# Tuning a nanobody against a Lactococcus Spx/MgsR protein

The surface covered by this nanobody is a largely helical patch on the Spx/MgsR family RNA polymerase-binding regulatory protein of Lactococcus garvieae. It mixes hydrophobic side chains with acidic and polar ones. All structures and binding outcomes here come from computer modelling, not measurement.

Target sequence: MIKIYTTSSASSRKAIDWLVSHNLNFKEINWKSHSMTMEEFFKILSLTEKGISEIISKKCLAYHTFSTSLNNLTLEEVFMCVQAQKALLRVPLIFDEHHLQVGFNSDDIRQFIPREVRKVKRNY

Starting nanobody: QVQLQESGGGLVQAGGSLRLSCAASGRTSSINLMGWFRQAPGKEREFVATVFIRSGFPVYADFVKGRFTLSRDNAKNMVYLQMNSLKPEDTAVYYCGAAERLNAGDIVADVAYWGQGTQVTVSS

Co-folded model of the target and the binder:
Amino acid sequence: MIKIYTTSSASSRKAIDWLVSHNLNFKEINWKSHSMTMEEFFKILSLTEKGISEIISKKCLAYHTFSTSLNNLTLEEVFMCVQAQKALLRVPLIFDEHHLQVGFNSDDIRQFIPREVRKVKRNY
Amino acid sequence: QVQLQESGGGLVQAGGSLRLSCAASGRTSSINLMGWFRQAPGKEREFVATVFIRSGFPVYADFVKGRFTLSRDNAKNMVYLQMNSLKPEDTAVYYCGAAERLNAGDIVADVAYWGQGTQVTVSS
Repeated sequence: MIKIYTTSSASSRKAIDWLVSHNLNFKEINWKSHSMTMEEFFKILSLTEKGISEIISKKCLAYHTFSTSLNNLTLEEVFMCVQAQKALLRVPLIFDEHHLQVGFNSDDIRQFIPREVRKVKRNY
Repeated sequence: QVQLQESGGGLVQAGGSLRLSCAASGRTSSINLMGWFRQAPGKEREFVATVFIRSGFPVYADFVKGRFTLSRDNAKNMVYLQMNSLKPEDTAVYYCGAAERLNAGDIVADVAYWGQGTQVTVSS
């Protein structure tokens, strides 16, 4: 099951529109009004190649202080920082059991198309 | 088992400063996070500034924008909030809050102990 954390941003809308237009089942979660569980946070981190830096917004006011202190924080403290300062999380954040996309990219989001659907299209 | 006592509230002109103090007493060894929250009339209580006791790392709400500075004295179990450049919209009851566990994904929901509150009124 695809899950997507969104805000009111244009990139969040583009990601949702793409998923709908491809008839993919997904659960949209409004990031401003909802919380992420610690289990889900650790799952998302496990899907990254470079770790926490992939999902943290460098545009956020709190980024500089957060990034310089990261070595001294536990993962639980990092989780709480992200929950408390929601601008720290890059959105849209799109994932399933095996795939992660941070932000919207119209080519990379295709990783969420089921493998069996991709096989059928290649045979055309 | 933990008591929190605020002080330092009052009336101040816009652009002015106040310093809030919070003293923790009782079984404070279980506290992992401590800090400041506020509630304006007709609004929900919101996070302002907190610090992780283990790391000393402070977390600020986005609306603070550098105007408030959180500091602490670990030997005395004291947390302070220096509020500068105060605006009328900062008018609220300010609460000291403390959390034992960091697992709800919402700082306010994790708070286990509250002080009685101190009124801050900023006039134009």

Numbering is sequential along each chain, not by an antibody scheme. In the binder's CDR2, Phe52 and Phe57 meet at target Cys81, while Arg54 forms a salt bridge with target Glu77. In CDR3, Leu102 and Ile107 share target Met80. Each mutant is built from the current lead and compared with it, beginning with this design.

## Mutant 1: F57W

Binder Phe57 rests against target Thr65, Ser69, Leu73 and Cys81. What happens with tryptophan?

Prediction: Binding is predicted to be far weaker, and no reliable pose emerges. The larger double ring may not fit this site.

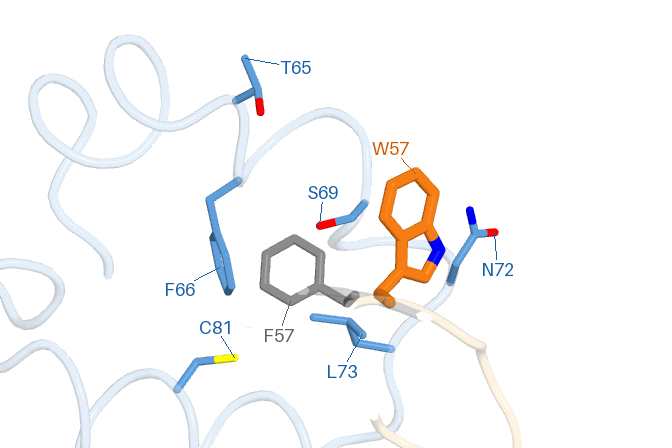
F57W near target Thr65, Ser69, Leu73 and Cys81, with the old side chain gray, the new one orange and target residues blue. The close-ups each come from a single predicted structure, whose polar contacts are dashed; a bond that most other predictions lack is treated as absent in the text.

## Mutant 2: F52K and L102V

Binder Phe52 contacts target Glu77, Met80 and Cys81, and Leu102 also meets Met80. How do lysine and valine compare?

Prediction: Predicted affinity decreases sharply, leaving the binder's placement uncertain. A charge beside hydrophobic residues, a shorter reach toward Met80, or both could be responsible.

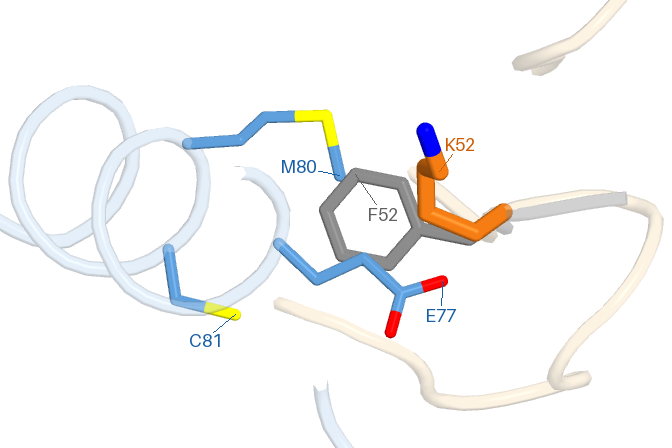
F52K beside target Glu77, Met80 and Cys81.

## Mutant 3: S55A, G105F and I107L

Binder Ser55 grazes target Asn72, Leu73 and Glu77, Gly105 makes a backbone hydrogen bond to target Ser35, and Ile107 covers target Met80 and Ala84. What follows from changing all three?

Prediction: This mutant is far inferior by the score and lacks a dependable pose. Phenylalanine in place of glycine might crowd the loop, though no mutation is isolated.

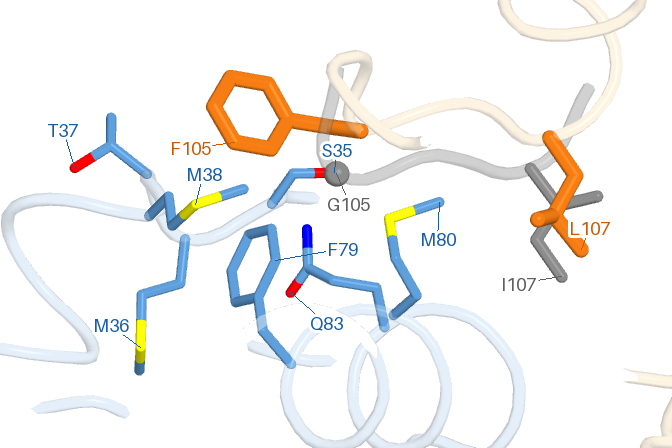
G105F and I107L near target Ser35, Phe79, Met80 and Gln83.

## Mutant 4: F57Y and I107P

Binder Phe57 lies by target Leu73 and Cys81, and Ile107 by target Met80 and Ala84. What do a ring hydroxyl and a proline do?

Prediction: Predicted binding is stronger, making this the current lead. Tyr57 keeps the ring's contacts and adds target Phe66, while Pro107 retains only Met80. Binder Phe52 gains target Leu73 and Leu102 gains target Glu77, although binder Tyr60 and Gly105 lose backbone hydrogen bonds. Broader packing may outweigh those losses.

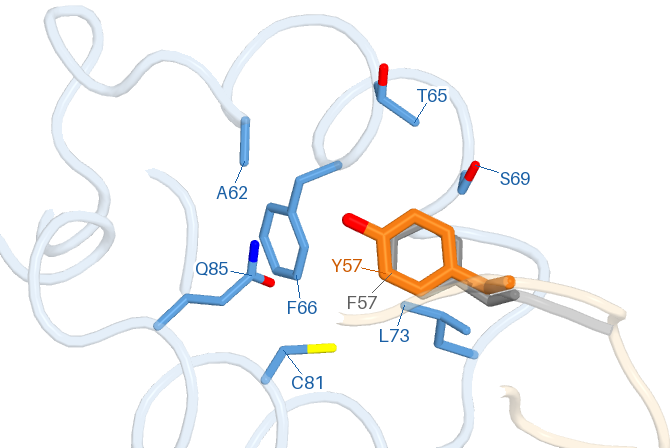
F57Y among target Thr65, Phe66, Ser69, Leu73 and Cys81.

## Mutant 5: N103D

Asn103 in CDR3 only brushes target Met38 and Phe79. Does a negative charge matter here?

Prediction: Predicted affinity is essentially unchanged, so the current lead stays. Asp103 skims Met38 alone, perhaps too lightly to matter.

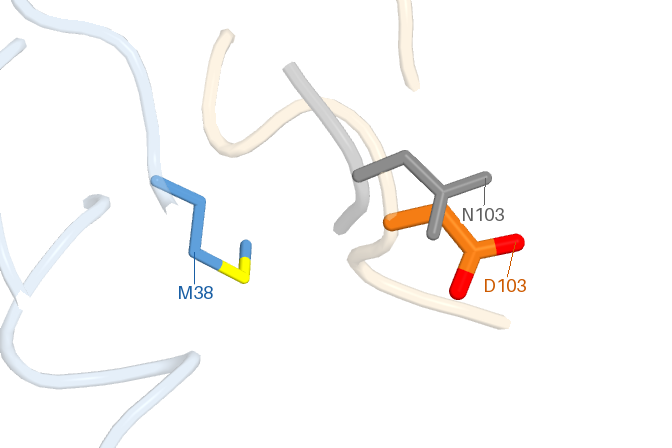
N103D beside target Met38.

## Mutant 6: R54F and L102T

In the current lead, Arg54 has no persistent target contact, while Leu102 leans on target Glu77 and Met80. How do phenylalanine and threonine fare?

Prediction: Modelled binding is much weaker, with no trustworthy pose. Smaller, more polar threonine may sacrifice leucine's packing, but losing arginine's charge could also contribute.

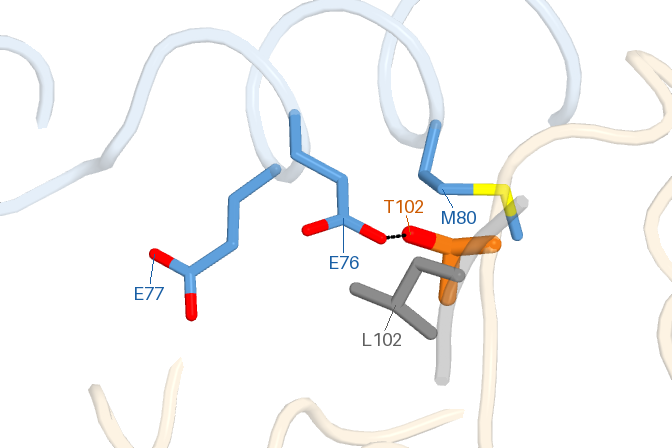
L102T near target Glu76, Glu77 and Met80.

## Mutant 7: L102G

What if binder Leu102, against target Glu77 and Met80, alone becomes glycine?

Prediction: A large decrease in predicted affinity follows, and the pose is unresolved. This single mutation implicates leucine, which probably supplies hydrophobic packing and limits loop flexibility.

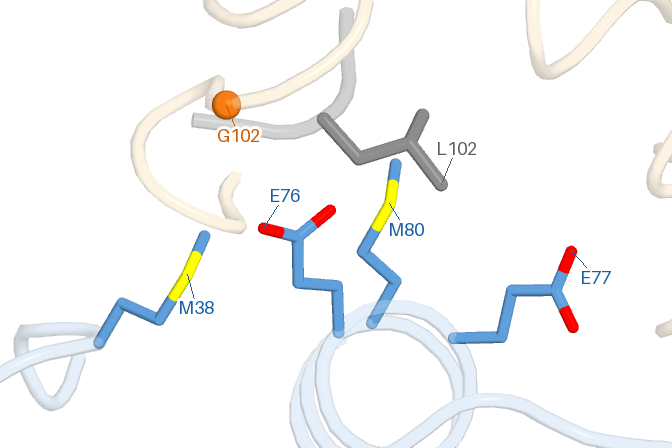
L102G near target Met38, Glu76, Glu77 and Met80.

## Mutant 8: R54K and S55T

Binder Arg54 lacks a steady partner, and Ser55 lightly touches target Asn72 and Leu73. What comes of two conservative mutations?

Prediction: The pair is inferior by the score and is dropped. Lys54 has no steady partner either, and Thr55 settles against Asn72. These contacts do not explain the decline.

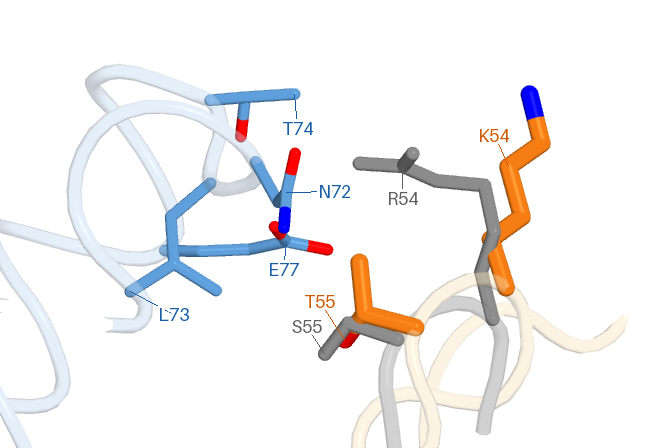
R54K and S55T near target Asn72, Leu73, Thr74 and Glu77.

## Mutant 9: L33Y and D110G

Leu33 in CDR1 contacts target Met80, whereas Asp110 in CDR3 has no lasting contact. What does adding a ring and removing an acid do?

Prediction: Modelled binding stays about level, and neither mutation is kept. Tyr33 still meets Met80. Binder Val59 gains target Cys81, and binder Tyr60 and Asp62 engage target Gln85, so extra contacts need not bring a benefit.

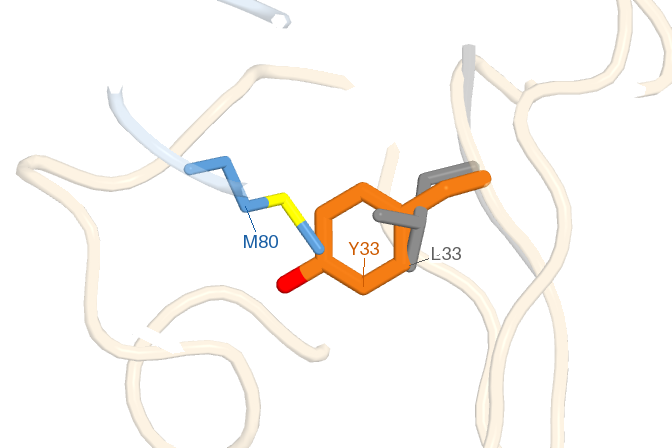
L33Y beside target Met80.

## Mutant 10: F52L, Y57R and P107L

Binder Phe52 and Tyr57 share target Leu73 and Cys81, while Pro107 sits on target Met80. What happens when all three are replaced?

Prediction: Predicted binding is far weaker, and the complex cannot be modelled confidently. Losing both aromatic rings over a hydrophobic patch is a plausible cause.

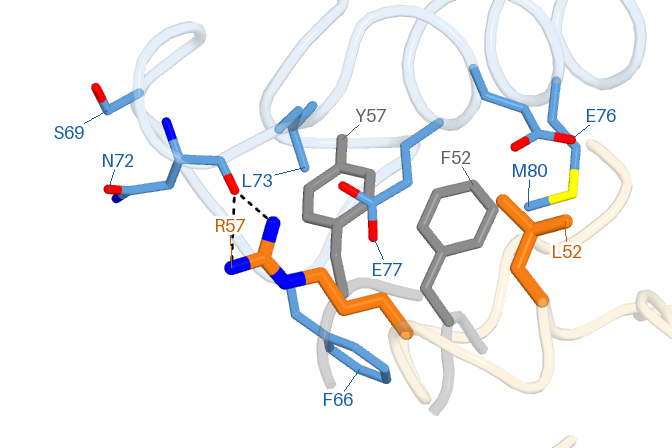
F52L and Y57R near target Phe66, Leu73, Glu77 and Met80.

## Mutant 11: P107M

Binder Pro107 packs only against target Met80. How does methionine compare?

Prediction: Predicted affinity increases, and this becomes the current lead. Met107 spans target Met80 and Ala84, suggesting that a long, flexible nonpolar chain suits the spot. The gain comes despite binder Leu33, Phe52 and Leu102 losing target Met80, Leu73 and Glu77, respectively.

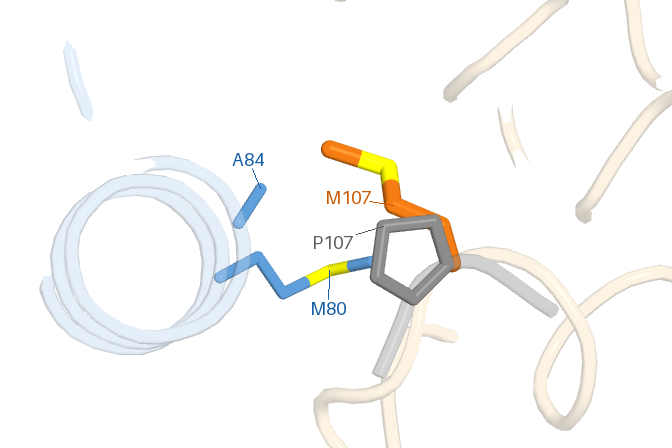
P107M beside target Met80 and Ala84.

## Mutant 12: N32K and N103D

Asn32 in CDR1 has no stable contact, and binder Asn103 grazes target Met38. What happens when both become charged?

Prediction: Superior by the score, this mutant becomes the current lead. Lys32 forms a salt bridge with target Glu76, while Asp103 stays peripheral. Binder Arg54 gains target Thr74 and Leu102 gains Glu76, though Ser55 loses target Asn72. Since N103D alone was neutral earlier, the salt bridge is the likelier explanation.

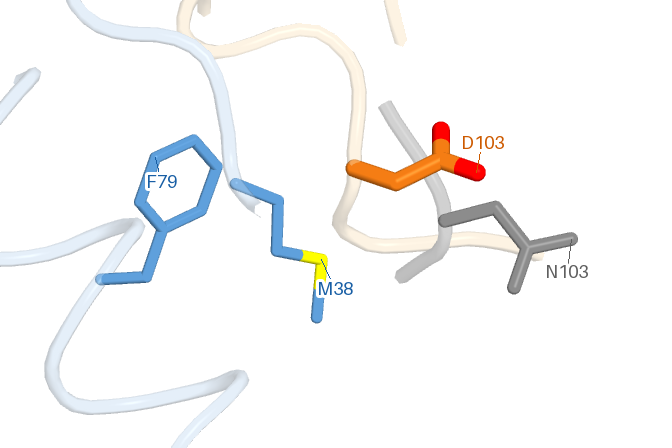
N103D near target Met38 and Phe79.

## Mutant 13: G105A

Binder Gly105 skims target Ser35, Phe79, Met80 and Gln83. What does a methyl group change?

Prediction: The score is about the same, and glycine stays. Ala105 also makes only light contacts. Binder Lys32 and Leu102 lose target Glu76, and Met107 loses target Ala84, with no evident cost.

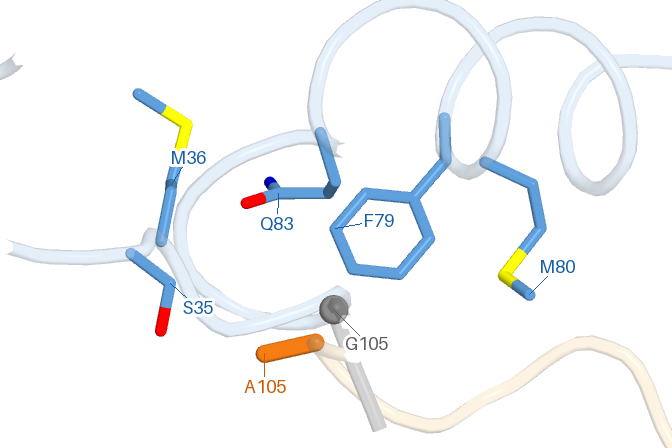
G105A near target Ser35, Met36, Phe79 and Gln83.

## Mutant 14: D106N and M107P

Binder Asp106 brushes target Met80, and Met107 covers Met80 and Ala84. What if an amide accompanies a return to proline?

Prediction: Predicted affinity holds steady, leaving the current lead in place. Asn106 has no persistent contact, and binder Leu102 loses Met80. Pro107 now reaches both Met80 and Ala84, which may explain why it can stand in here.

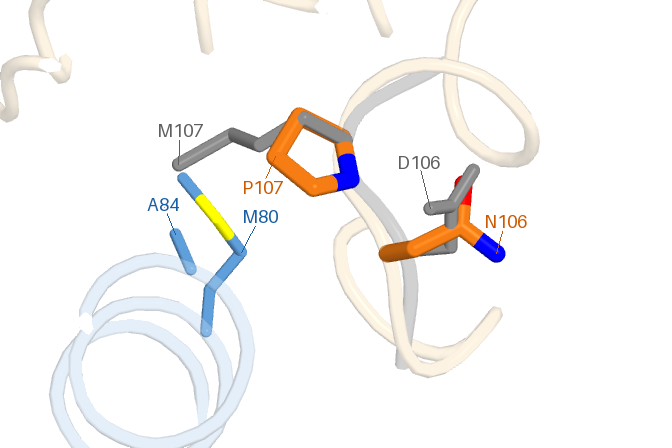
D106N and M107P near target Met80 and Ala84.

## Mutant 15: F52A, V59Y and D103H

Binder Phe52 lies against target Glu77, Met80 and Cys81, Val59 meets target Gln85, and Asp103 grazes target Met38, Phe79 and Met80. What does this redistribution of bulk do?

Prediction: Computed affinity decreases greatly, with no convincing pose. Removing the Phe52 ring probably leaves a gap, although the other mutations may contribute.

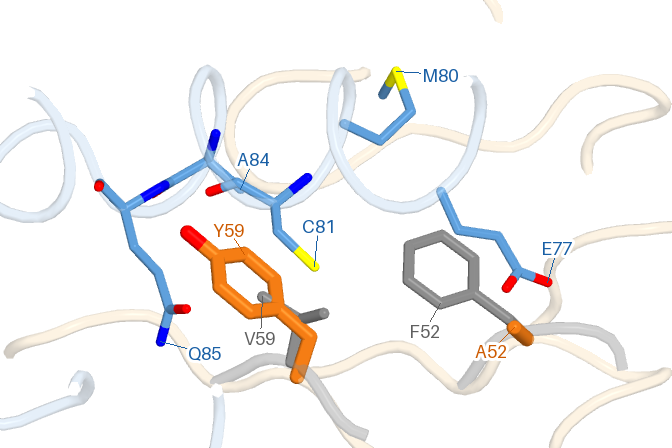
F52A and V59Y, laid onto the earlier design's pose, near target Glu77, Met80, Cys81 and Gln85.

## Mutant 16: A104G, G105A and D106N

In CDR3, Ala104 has no steady contact, while Gly105 and Asp106 lightly touch the surface around target Met80. How do three adjacent mutations fare?

Prediction: Modelled binding is stronger, and all three are kept. Ala105 makes a backbone hydrogen bond to target Gln83, while Gly104 and Asn106 make only glancing contacts. G105A alone was neutral, so the combination may let the loop settle differently.

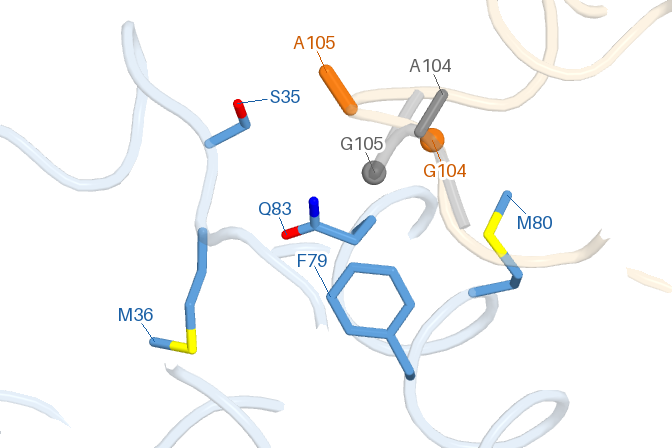
A104G and G105A near target Phe79, Met80 and Gln83.

## The final design

Mutant 16 is the best overall, with predicted binding far stronger than at the start and a confidently modelled interface. It carries N32K, F57Y, N103D, A104G, G105A, D106N and I107M.

Final nanobody: QVQLQESGGGLVQAGGSLRLSCAASGRTSSIKLMGWFRQAPGKEREFVATVFIRSGYPVYADFVKGRFTLSRDNAKNMVYLQMNSLKPEDTAVYYCGAAERLDGANMVADVAYWGQGTQVTVSS

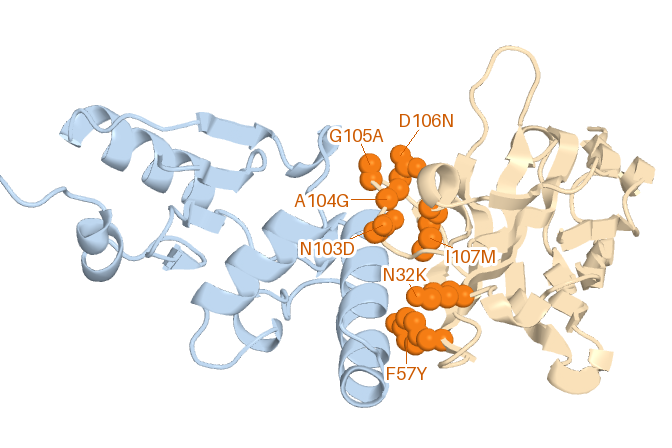
The final complex, with the target pale blue, the binder pale orange and side chains that differ from the start as orange spheres.

## What this target wants

The predictions favor hydrophobic coverage of target Leu73, Met80, Cys81 and Ala84. On the binder, that means phenylalanine at 52, a single aromatic ring such as tyrosine at 57, leucine at 102, and a nonpolar residue such as methionine at 107. Around this core, they favor binder Lys32 and Arg54 facing target Glu76 and Glu77, and a CDR3 backbone that reaches target Gln83.

They disfavor tryptophan at binder position 57 and shortening Leu102. Every mutant replacing Phe52 or Arg54 also has weaker predicted binding, though always alongside other mutations.